# Design review: a minibinder for the potassium binding protein Kbp

The binder covers a largely polar surface of bacterial Kbp, where loops present charged side chains and exposed backbone alongside a tyrosine and a proline.

Target sequence: MSIIDFVKGAGEKIFKPGEARRETAIEKHLARYGITGISVEVDGDKATLTGVAKDTATREKAVLIAGNIEGIGSVDDRLRVAPQAAKPAAATGTAAAAPTGQAPKPAAAAPAAPVAATSASADTGEQWSSRTYTVKSGDTLSKIAKEMYGEASKYPQIFEANKPMLEDPDKIYPGQVLRIPPEE

Starting binder, 93 residues: DYYFDFKSKKGIELKYDIDEMMKKYPGEEDYVEKLFKEIYKKYSKKEIELAFERFKKILDYQSERLPNNEDIKENKKNFKKVKKEWKKFIKNQ

Folding the sequences together gives this model.
């Protein structure tokens, strides 16, 4: 269960008066940001997201993009993150370690599966990895970074974690909800 | 064609100074004029005017997404006053 609160009166204006298909509008909005394969249900001002995201970052970004729509006051995050084949323990260079005094072995088996939805072992799909933060009047990303990380200079981490919703580090507004990734 | 990197340390500092002017303007006009003098020593007139233009674009962006917010309305009002005082300051230089 993951209901995230948003500010209903703040956000992108994508709904028209009398619009019959808010779910489709949200899905198109997500697709504009490159996020597809997610189903949306709307009940009043609550959006419910279901489906499979390729990774945790995409899951979290999808929730924020949907919730930062004007007219949405909450998002029920029912997304799952696609499982990924575990990295074989013996596929790394440890099995390829040559006896000492010999040229290094040139090849470890690379995980060569370019399937976008393959990250099960890194997934904490039941919980977000990021905190959320609701922008207050007078905030900048630097002030938020100072508050959340103790260092204003770490604002680029926040900016990058909220792309592509954020296009400019200065273009934030009160009531906008951001994800605050854990420090590296 | 004229370029000023608002992401640089210098650009961040100028943005901070404009933010302080906006916070101080009703009631602390002497402090705002002090900030005008400080930024005029550090930056060209053109750089400062580009910063005001950028600040207006940010306010417009916020207004589009939150049109009934009282803080944004106040910021737009204060920005008009600060910009008017900047024009007076520049004429006296």
């Amino acid at each position: 269960m993951s209901i995230i609160d948003f500010v209903k009166g703040a956000g992108e204006k994508i709904f028209k008066p009398g619009e019959a298909r808010r779910e489709t509008a949200i899905e198109k909005h997500l697709a504009r940001y490159g996020i597809t394969g997610i189903s949306v249900e709307v009940d009043g001002d609550k959006a419910t997201l279901t489906g499979v995201a390729k990774d945790t970052a995409t899951r979290e970004k999808a929730v924020l993009i949907a919730g930062n729509i004007e007219g949405i006051g909450s998002v029920d995050d029912r997304l799952r993150v696609a499982p990924q084949a575990a990295k074989p323990a013996a596929a790394t260079g440890t099995a390829a370690a040559a006896p000492t005094g010999q040229a290094p072995k040139p090849a470890a088996a690379a995980p060569a599966a370019p399937v976008a939805a393959t990250s099960a072992s890194a997934d904490t799909g039941e919980q977000w990895s990021s905190r959320t933060y609701t922008v207050k009047s007078g905030d900048t990303l630097s002030k938020i970074a100072k508050e959340m990380y103790g260092e204003a200079s770490k604002y680029p981490q926040i900016f990058e974690a909220n792309k592509p919703m954020l296009e400019d580090p200065d273009k934030i507004y009160p009531g906008q909800v951001l994800r605050i990734p854990p420090e590296e | 064609d004229y370029y000023f990197d608002f992401k640089s340390k210098k650009g961040i500092e100028l943005k901070y100074d404009i933010d302080e002017m906006m916070k101080k303007y009703p009631g602390e006009e002497d402090y705002v004029e002090k900030l005008f003098k400080e930024i005029y020593k550090k930056y060209s007139k053109k750089e400062i005017e580009l910063a005001f233009e950028r600040f207006k674009k940010i306010l417009d962006y916020q207004s589009e997404r939150l049109p009934n917010n009282e803080d944004i309305k106040e910021n737009k009002k204060n920005f008009k006053k600060v910009k008017k005082e900047w024009k007076k300051f520049i004429k006296n230089q």

All structures and binding effects here are computed and would need confirming by experiment. Each design is made from the parent, the best design so far, and edits always refer to binder residues.

## Helix 3 and the loop around target Tyr173

The first design combines Q62S and R65E in helix 3 with D71N in helix 4. Gln62 hydrogen-bonds to the backbone of target Ile172, Arg65 engages target Gly11 and Glu12, and both rest against target Tyr173. Asp71 hydrogen-bonds to target Ser137. Probably, these edits leave the binder binding less tightly, and they are dropped. No reliable binding geometry emerges. Glutamate may repel target Glu12 and serine may fall short of the backbone, but their effects cannot be separated.

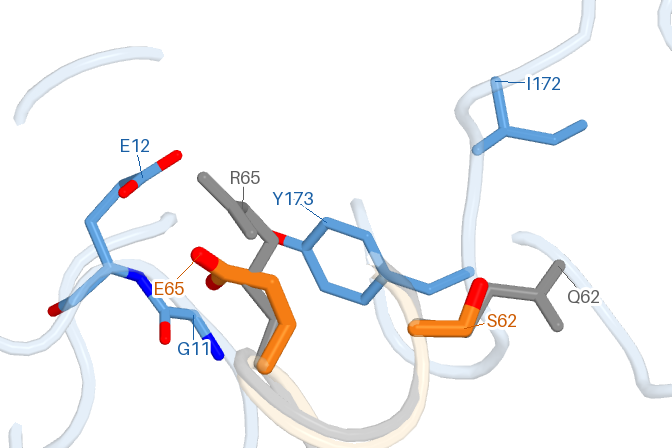
R65E and Q62S, overlaid on the parent's pose near target Gly11, Glu12, Ile172 and Tyr173, with old side chains gray, new ones orange and target residues blue. These views use one predicted model apiece and draw its polar contacts as dashes; the text follows the consensus of the predictions, so the two can differ.

Y61Q replaces a helix 3 tyrosine that lies against target Lys171 and Tyr173. Under this variant, interaction is predicted to be disfavoured, so Tyr61 stays. The binder's placement becomes uncertain, plausibly because glutamine lacks the ring's broad packing surface.

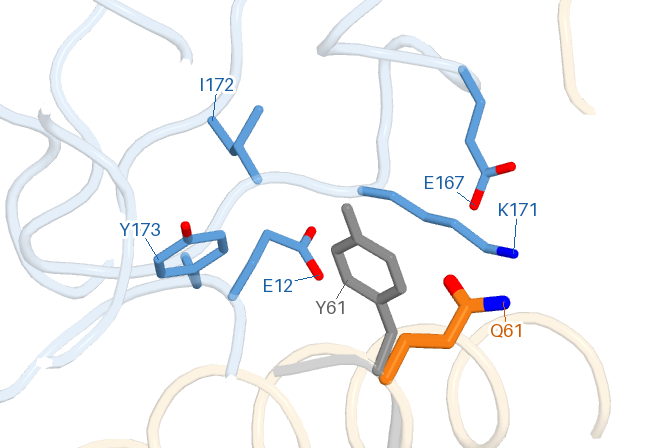
Y61Q, overlaid on the parent's pose beside target Lys171, Ile172 and Tyr173.

Q62T alters the glutamine that reaches the backbone of target Ile172 and touches Tyr173. Carrying it, the binder forms a modelled interaction weaker than the parent's, and Gln62 is kept. The complex is poorly defined. A short, branched threonine probably cannot span the distance that glutamine does.

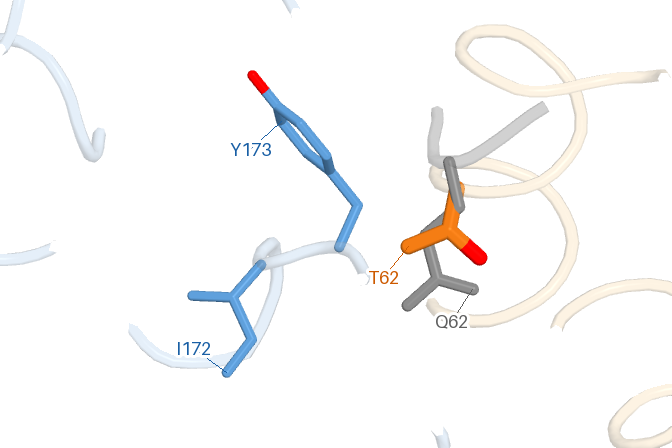
Q62T beside target Ile172 and Tyr173.

K23Q, I58R and R65L come together. Lys23, in helix 1, sits near the like charge of target Lys143, Ile58 touches target Asp170, and Arg65 forms a salt bridge with target Glu12. With these edits in place, the binder is predicted to underperform the parent, which stands. No dependable contacts emerge, but losing the arginine or the isoleucine may outweigh any relief of repulsion.

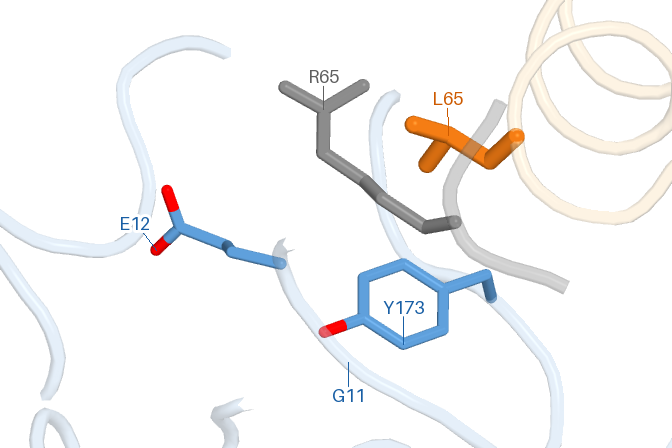
R65L beside target Gly11, Glu12 and Tyr173.

K7W changes a loop lysine that grazes target Tyr155, while Y61Q and R65M replace residues resting on target Tyr173. Given these edits, binding is expected to be diminished, and none is kept. The binder finds no clear position. Y61Q is unfavourable alone and could account for this, so little can be said about the tryptophan.

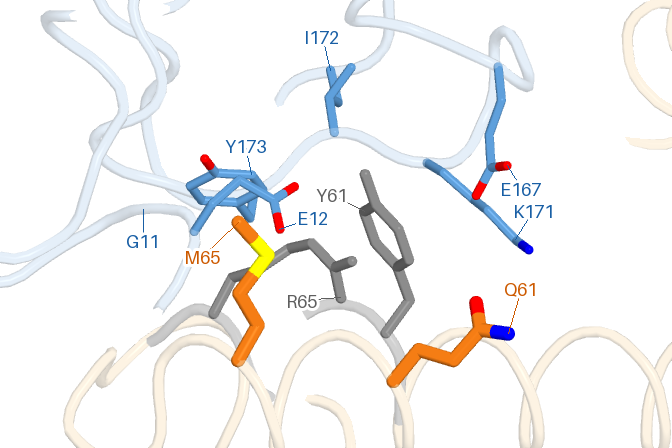
R65M and Y61Q, overlaid on the parent's pose near target Gly11, Glu12, Lys171 and Tyr173.

## Helix 1 and the surface from target Thr140 to Tyr155

K15L and D19Q in helix 1 accompany F36K in helix 2. Lys15 touches target Asp170, whereas Asp19 and Phe36 have no lasting contact with Kbp. Probably, the edits leave the binder binding more tightly, and this design becomes the parent.

The binder shifts. Leu15 meets target Thr140, while Gln19 hydrogen-bonds to that threonine and the backbone of target Gly138. Lys36 stays out of contact. Binder Ile12 and Tyr16 gain packing, although Arg54 loses its salt bridge to target Asp168. Neutral side chains may seat helix 1 better around the threonine, but no edit is tested alone.

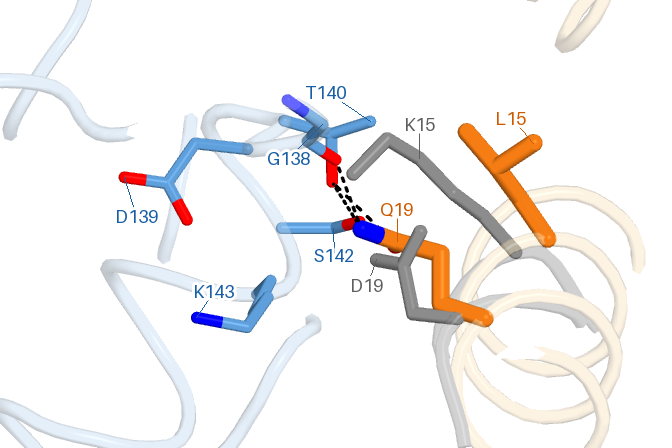
D19Q and K15L near target Gly138, Thr140 and Lys143, with the old binder overlaid on the new pose.

I12A trims a helix 1 residue that contacts target Ala152, Ser153 and Tyr155. Under this variant, interaction is predicted to be strongly favoured, and the edit is carried forward. Ala12 still touches target Ala152 and Tyr155, and binder Lys7 gains a backbone hydrogen bond with that tyrosine. The smaller, helix-friendly side chain likely lets the neighbouring loop settle closer.

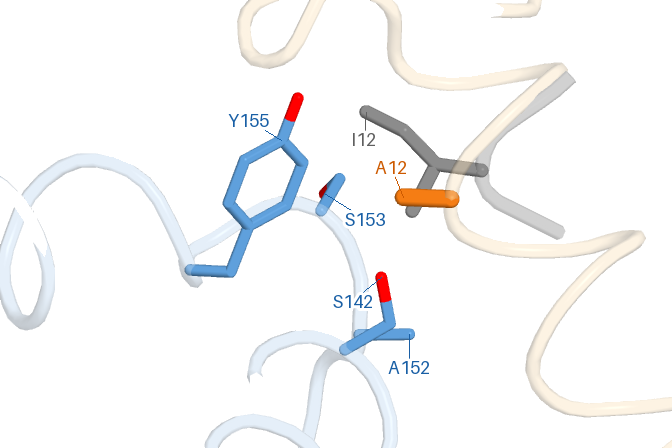
I12A among target Ser142, Ala152, Ser153 and Tyr155.

The next design carries L15H, Y16R and R65M. Leu15 covers target Thr140, Tyr16 lies against target Lys143, Lys146 and Ala152, and Arg65 hydrogen-bonds to the backbone of target Gly11. Carrying these edits, the binder forms a computed interaction far weaker than the parent's, and they are discarded.

In a shifted pose, His15 still meets target Thr140, but binder Gln19 loses its hydrogen bond there. Arg16 has no stable partner, perhaps because the target lysines repel it. Met65 touches target Glu12 and Tyr173 without the arginine's hydrogen bond. Any of these changes could contribute.

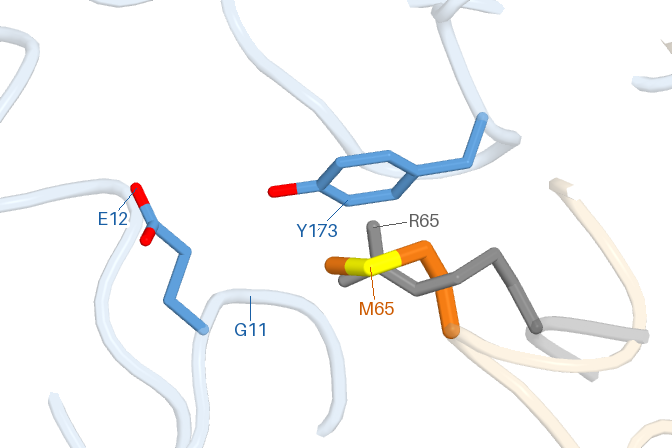
R65M beside target Gly11, Glu12 and Tyr173.

## The binder's N-terminal loop and helical face

L15A, Y61S and R65V shrink side chains that contact, respectively, target Thr140, the target stretch from Lys171 to Tyr173, and target Gly11 and Tyr173. With these in place, the binder is predicted to underperform the parent by a wide margin, so the parent remains. No convincing complex forms, presumably because both helices give up packing surface at once.

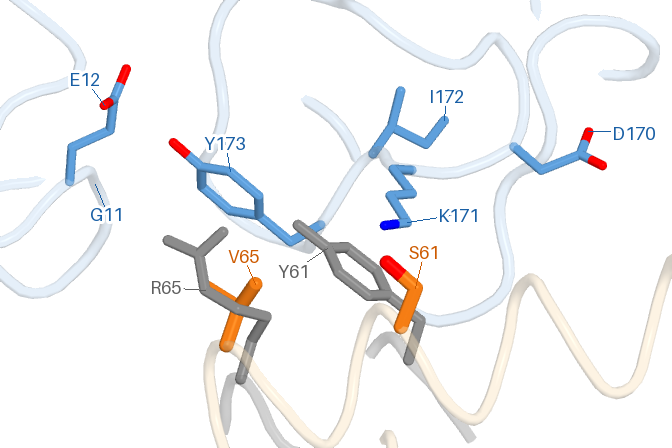
Y61S and R65V near target Gly11, Glu12, Lys171, Ile172 and Tyr173.

F6W and K7Y alter loop residues that make backbone hydrogen bonds with target Tyr155, and I72Q replaces a helix 4 residue lying against target Pro174. Given these edits, binding is expected to be greatly diminished, and all are dropped. The binding geometry is unresolved. Larger rings may crowd the loop, or glutamine may suit the nonpolar proline poorly.

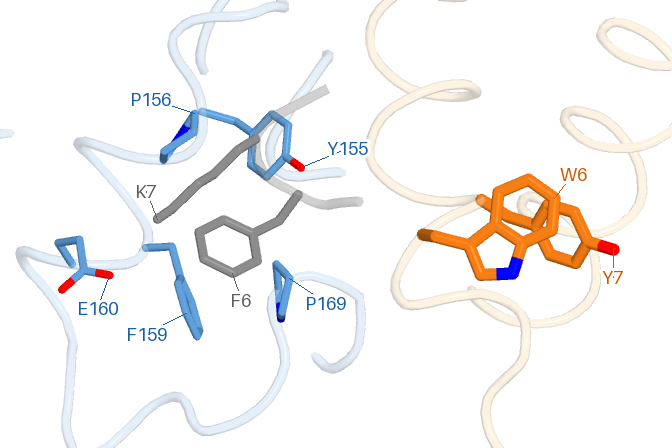
F6W and K7Y, overlaid on the parent's pose near target Tyr155, Pro156, Phe159, Glu160 and Pro169.

Another design joins K7Y to I58K and N75T. Lys7 bonds with target Tyr155, Ile58 in helix 3 touches target Thr140 and Asp170, and Asn75 in helix 4 hydrogen-bonds to target Ser137. Probably, these edits leave the binder binding far less tightly, and the parent is retained. The new contacts cannot be trusted. Burying a lysine or losing the asparagine's amide could be costly, as could the tyrosine shared with the previous design.

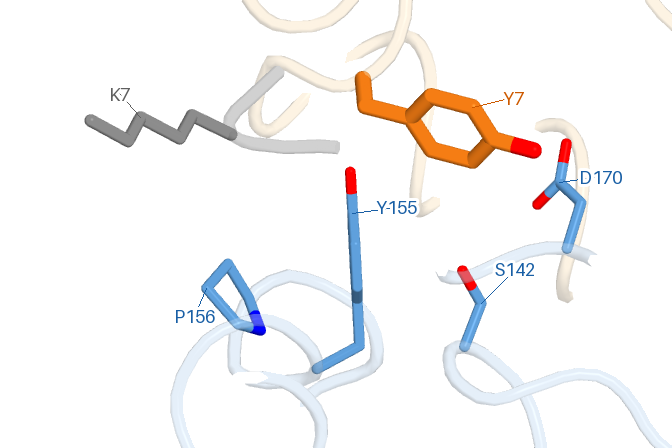
K7Y, overlaid on the parent's pose near target Ser142, Tyr155, Pro156 and Asp170.

D5V changes a loop residue with no persistent target contact, while R54Y and R65L replace the helix 3 arginines that engage target Asp170 and Gly11, respectively. Under this variant, interaction is predicted to be strongly disfavoured, and it is set aside. The binder has no settled placement, possibly because neither tyrosine nor leucine can reproduce arginine's charged contacts.

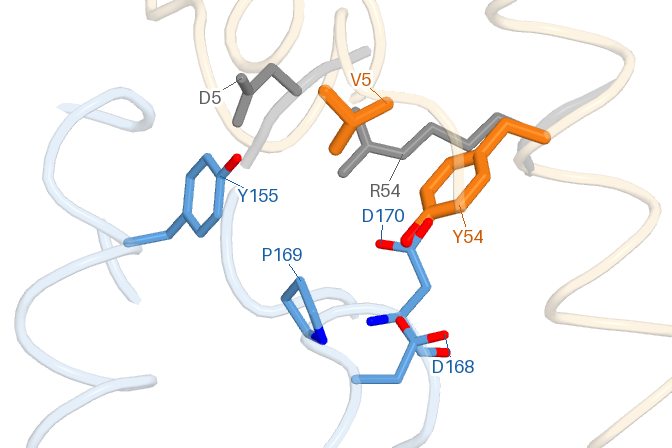
R54Y and D5V, overlaid on the parent's pose near target Tyr155, Asp168, Pro169 and Asp170.

## Around target Gly138 and Thr140

F6V, A12G and Q62W are tried together. Phe6 and Ala12 touch target Tyr155, and Gln62 now hydrogen-bonds to the backbone of target Gly138, Asp139 and Ile172. Carrying these edits, the binder forms a predicted interaction weaker than the parent's, so none is adopted.

Trp62 keeps the bond to target Ile172 but merely leans on Gly138 and Asp139, and helix 4 loses backbone hydrogen bonds with target Ser137. Val6 reaches target Pro169, and Gly12 bonds to target Ser142. These gains may not repay the lost polar contacts, and glycine may also loosen helix 1.

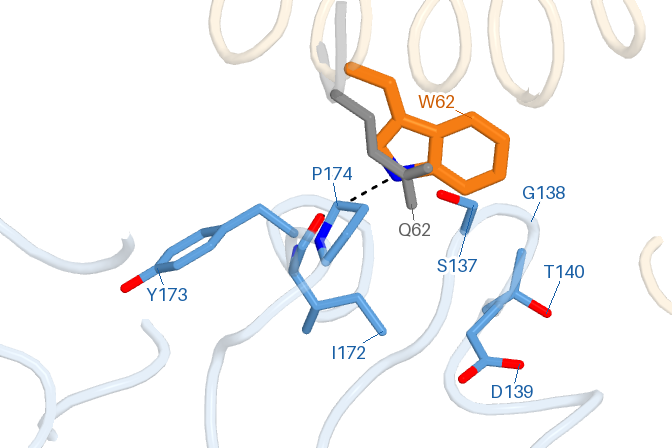
Q62W among target Ser137, Gly138, Asp139, Ile172 and Pro174.

F6L, F55Y and L66V edit the loop phenylalanine on target Tyr155, a helix 3 phenylalanine on target Thr140 and a loop leucine on target Pro174. With these in place, the binder is predicted to outperform the parent and takes its place.

Tyr55 keeps the threonine contact and adds a hydrogen bond to the backbone of target Gly138. Val66 meets target Tyr173, Arg65 regains its salt bridge with target Glu12, and Leu6 makes no lasting contact. The added hydroxyl is a plausible explanation, though it is not tested separately.

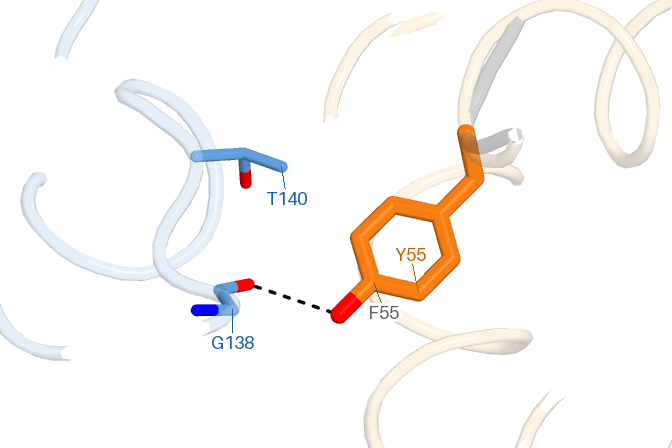
F55Y beside target Gly138 and Thr140.

L15T and Q19R change helix 1 residues that meet target Thr140, and R54K changes the arginine paired with target Asp170. Given these edits, binding is expected to be sharply diminished, and the parent is kept. The binder adopts a different pose, in which Lys54 preserves the salt bridge, but Thr15 disengages and Arg19 only brushes the target threonine. Lost packing and hydrogen bonds on helix 1 therefore seem the likelier cause.

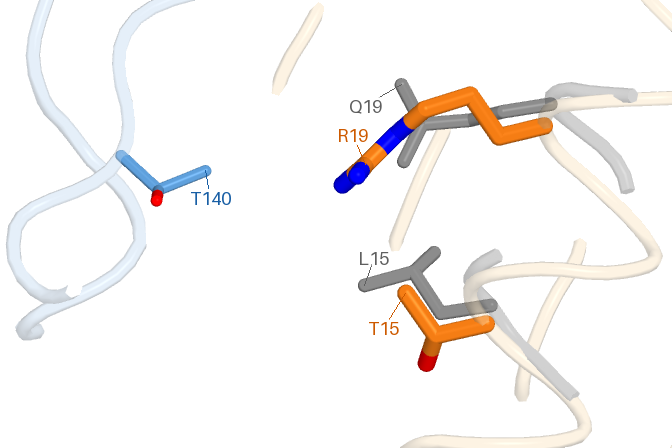
Q19R and L15T near target Thr140, with the old binder overlaid on the new pose.

## The whole interface

The best design carries F6L, I12A, K15L, D19Q, F36K, F55Y and L66V. It is predicted to bind far better than the starting binder, through a confidently modelled interface.

Final sequence: DYYFDLKSKKGAELLYDIQEMMKKYPGEEDYVEKLKKEIYKKYSKKEIELAFERYKKILDYQSERVPNNEDIKENKKNFKKVKKEWKKFIKNQ

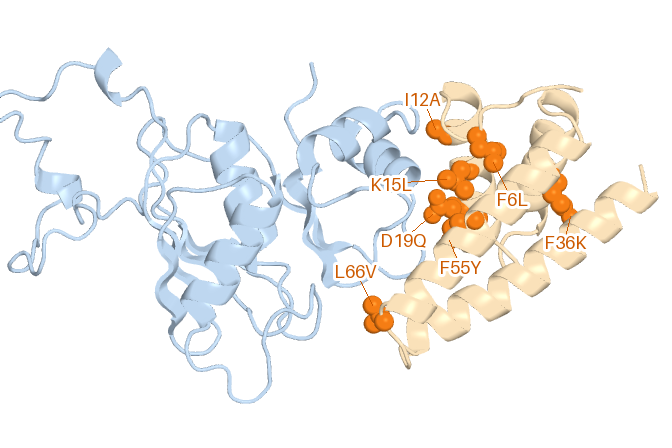
The final complex, with the target pale blue, the binder pale orange and side chains that differ from the start as orange spheres.

The predictions favour neutral hydrogen-bonding side chains long enough to reach Kbp's loop backbone: binder Gln19, Tyr55 and Gln62 around target Gly138, and Asn75 at target Ser137. Nonpolar packing surrounds them, with Leu15 and Ile58 on target Thr140 and Ile72 on target Pro174. Aromatic Tyr61 lies against target Tyr173, and Tyr16 along target Lys143 and Lys146. Positive charges at binder positions 54 and 65 complement target Asp170 and Glu12, while position 12 favours a small alanine beside target Tyr155.

The evidence is clearest for binder Ala12, Tyr61 and Gln62, since these positions are edited singly. The other preferences rest on contacts and combined edits. The predictions argue against adding bulk at position 12, removing the ring at 61 or shortening Gln62. More tentatively, they also discourage replacing Arg65 or placing charged side chains against target Thr140.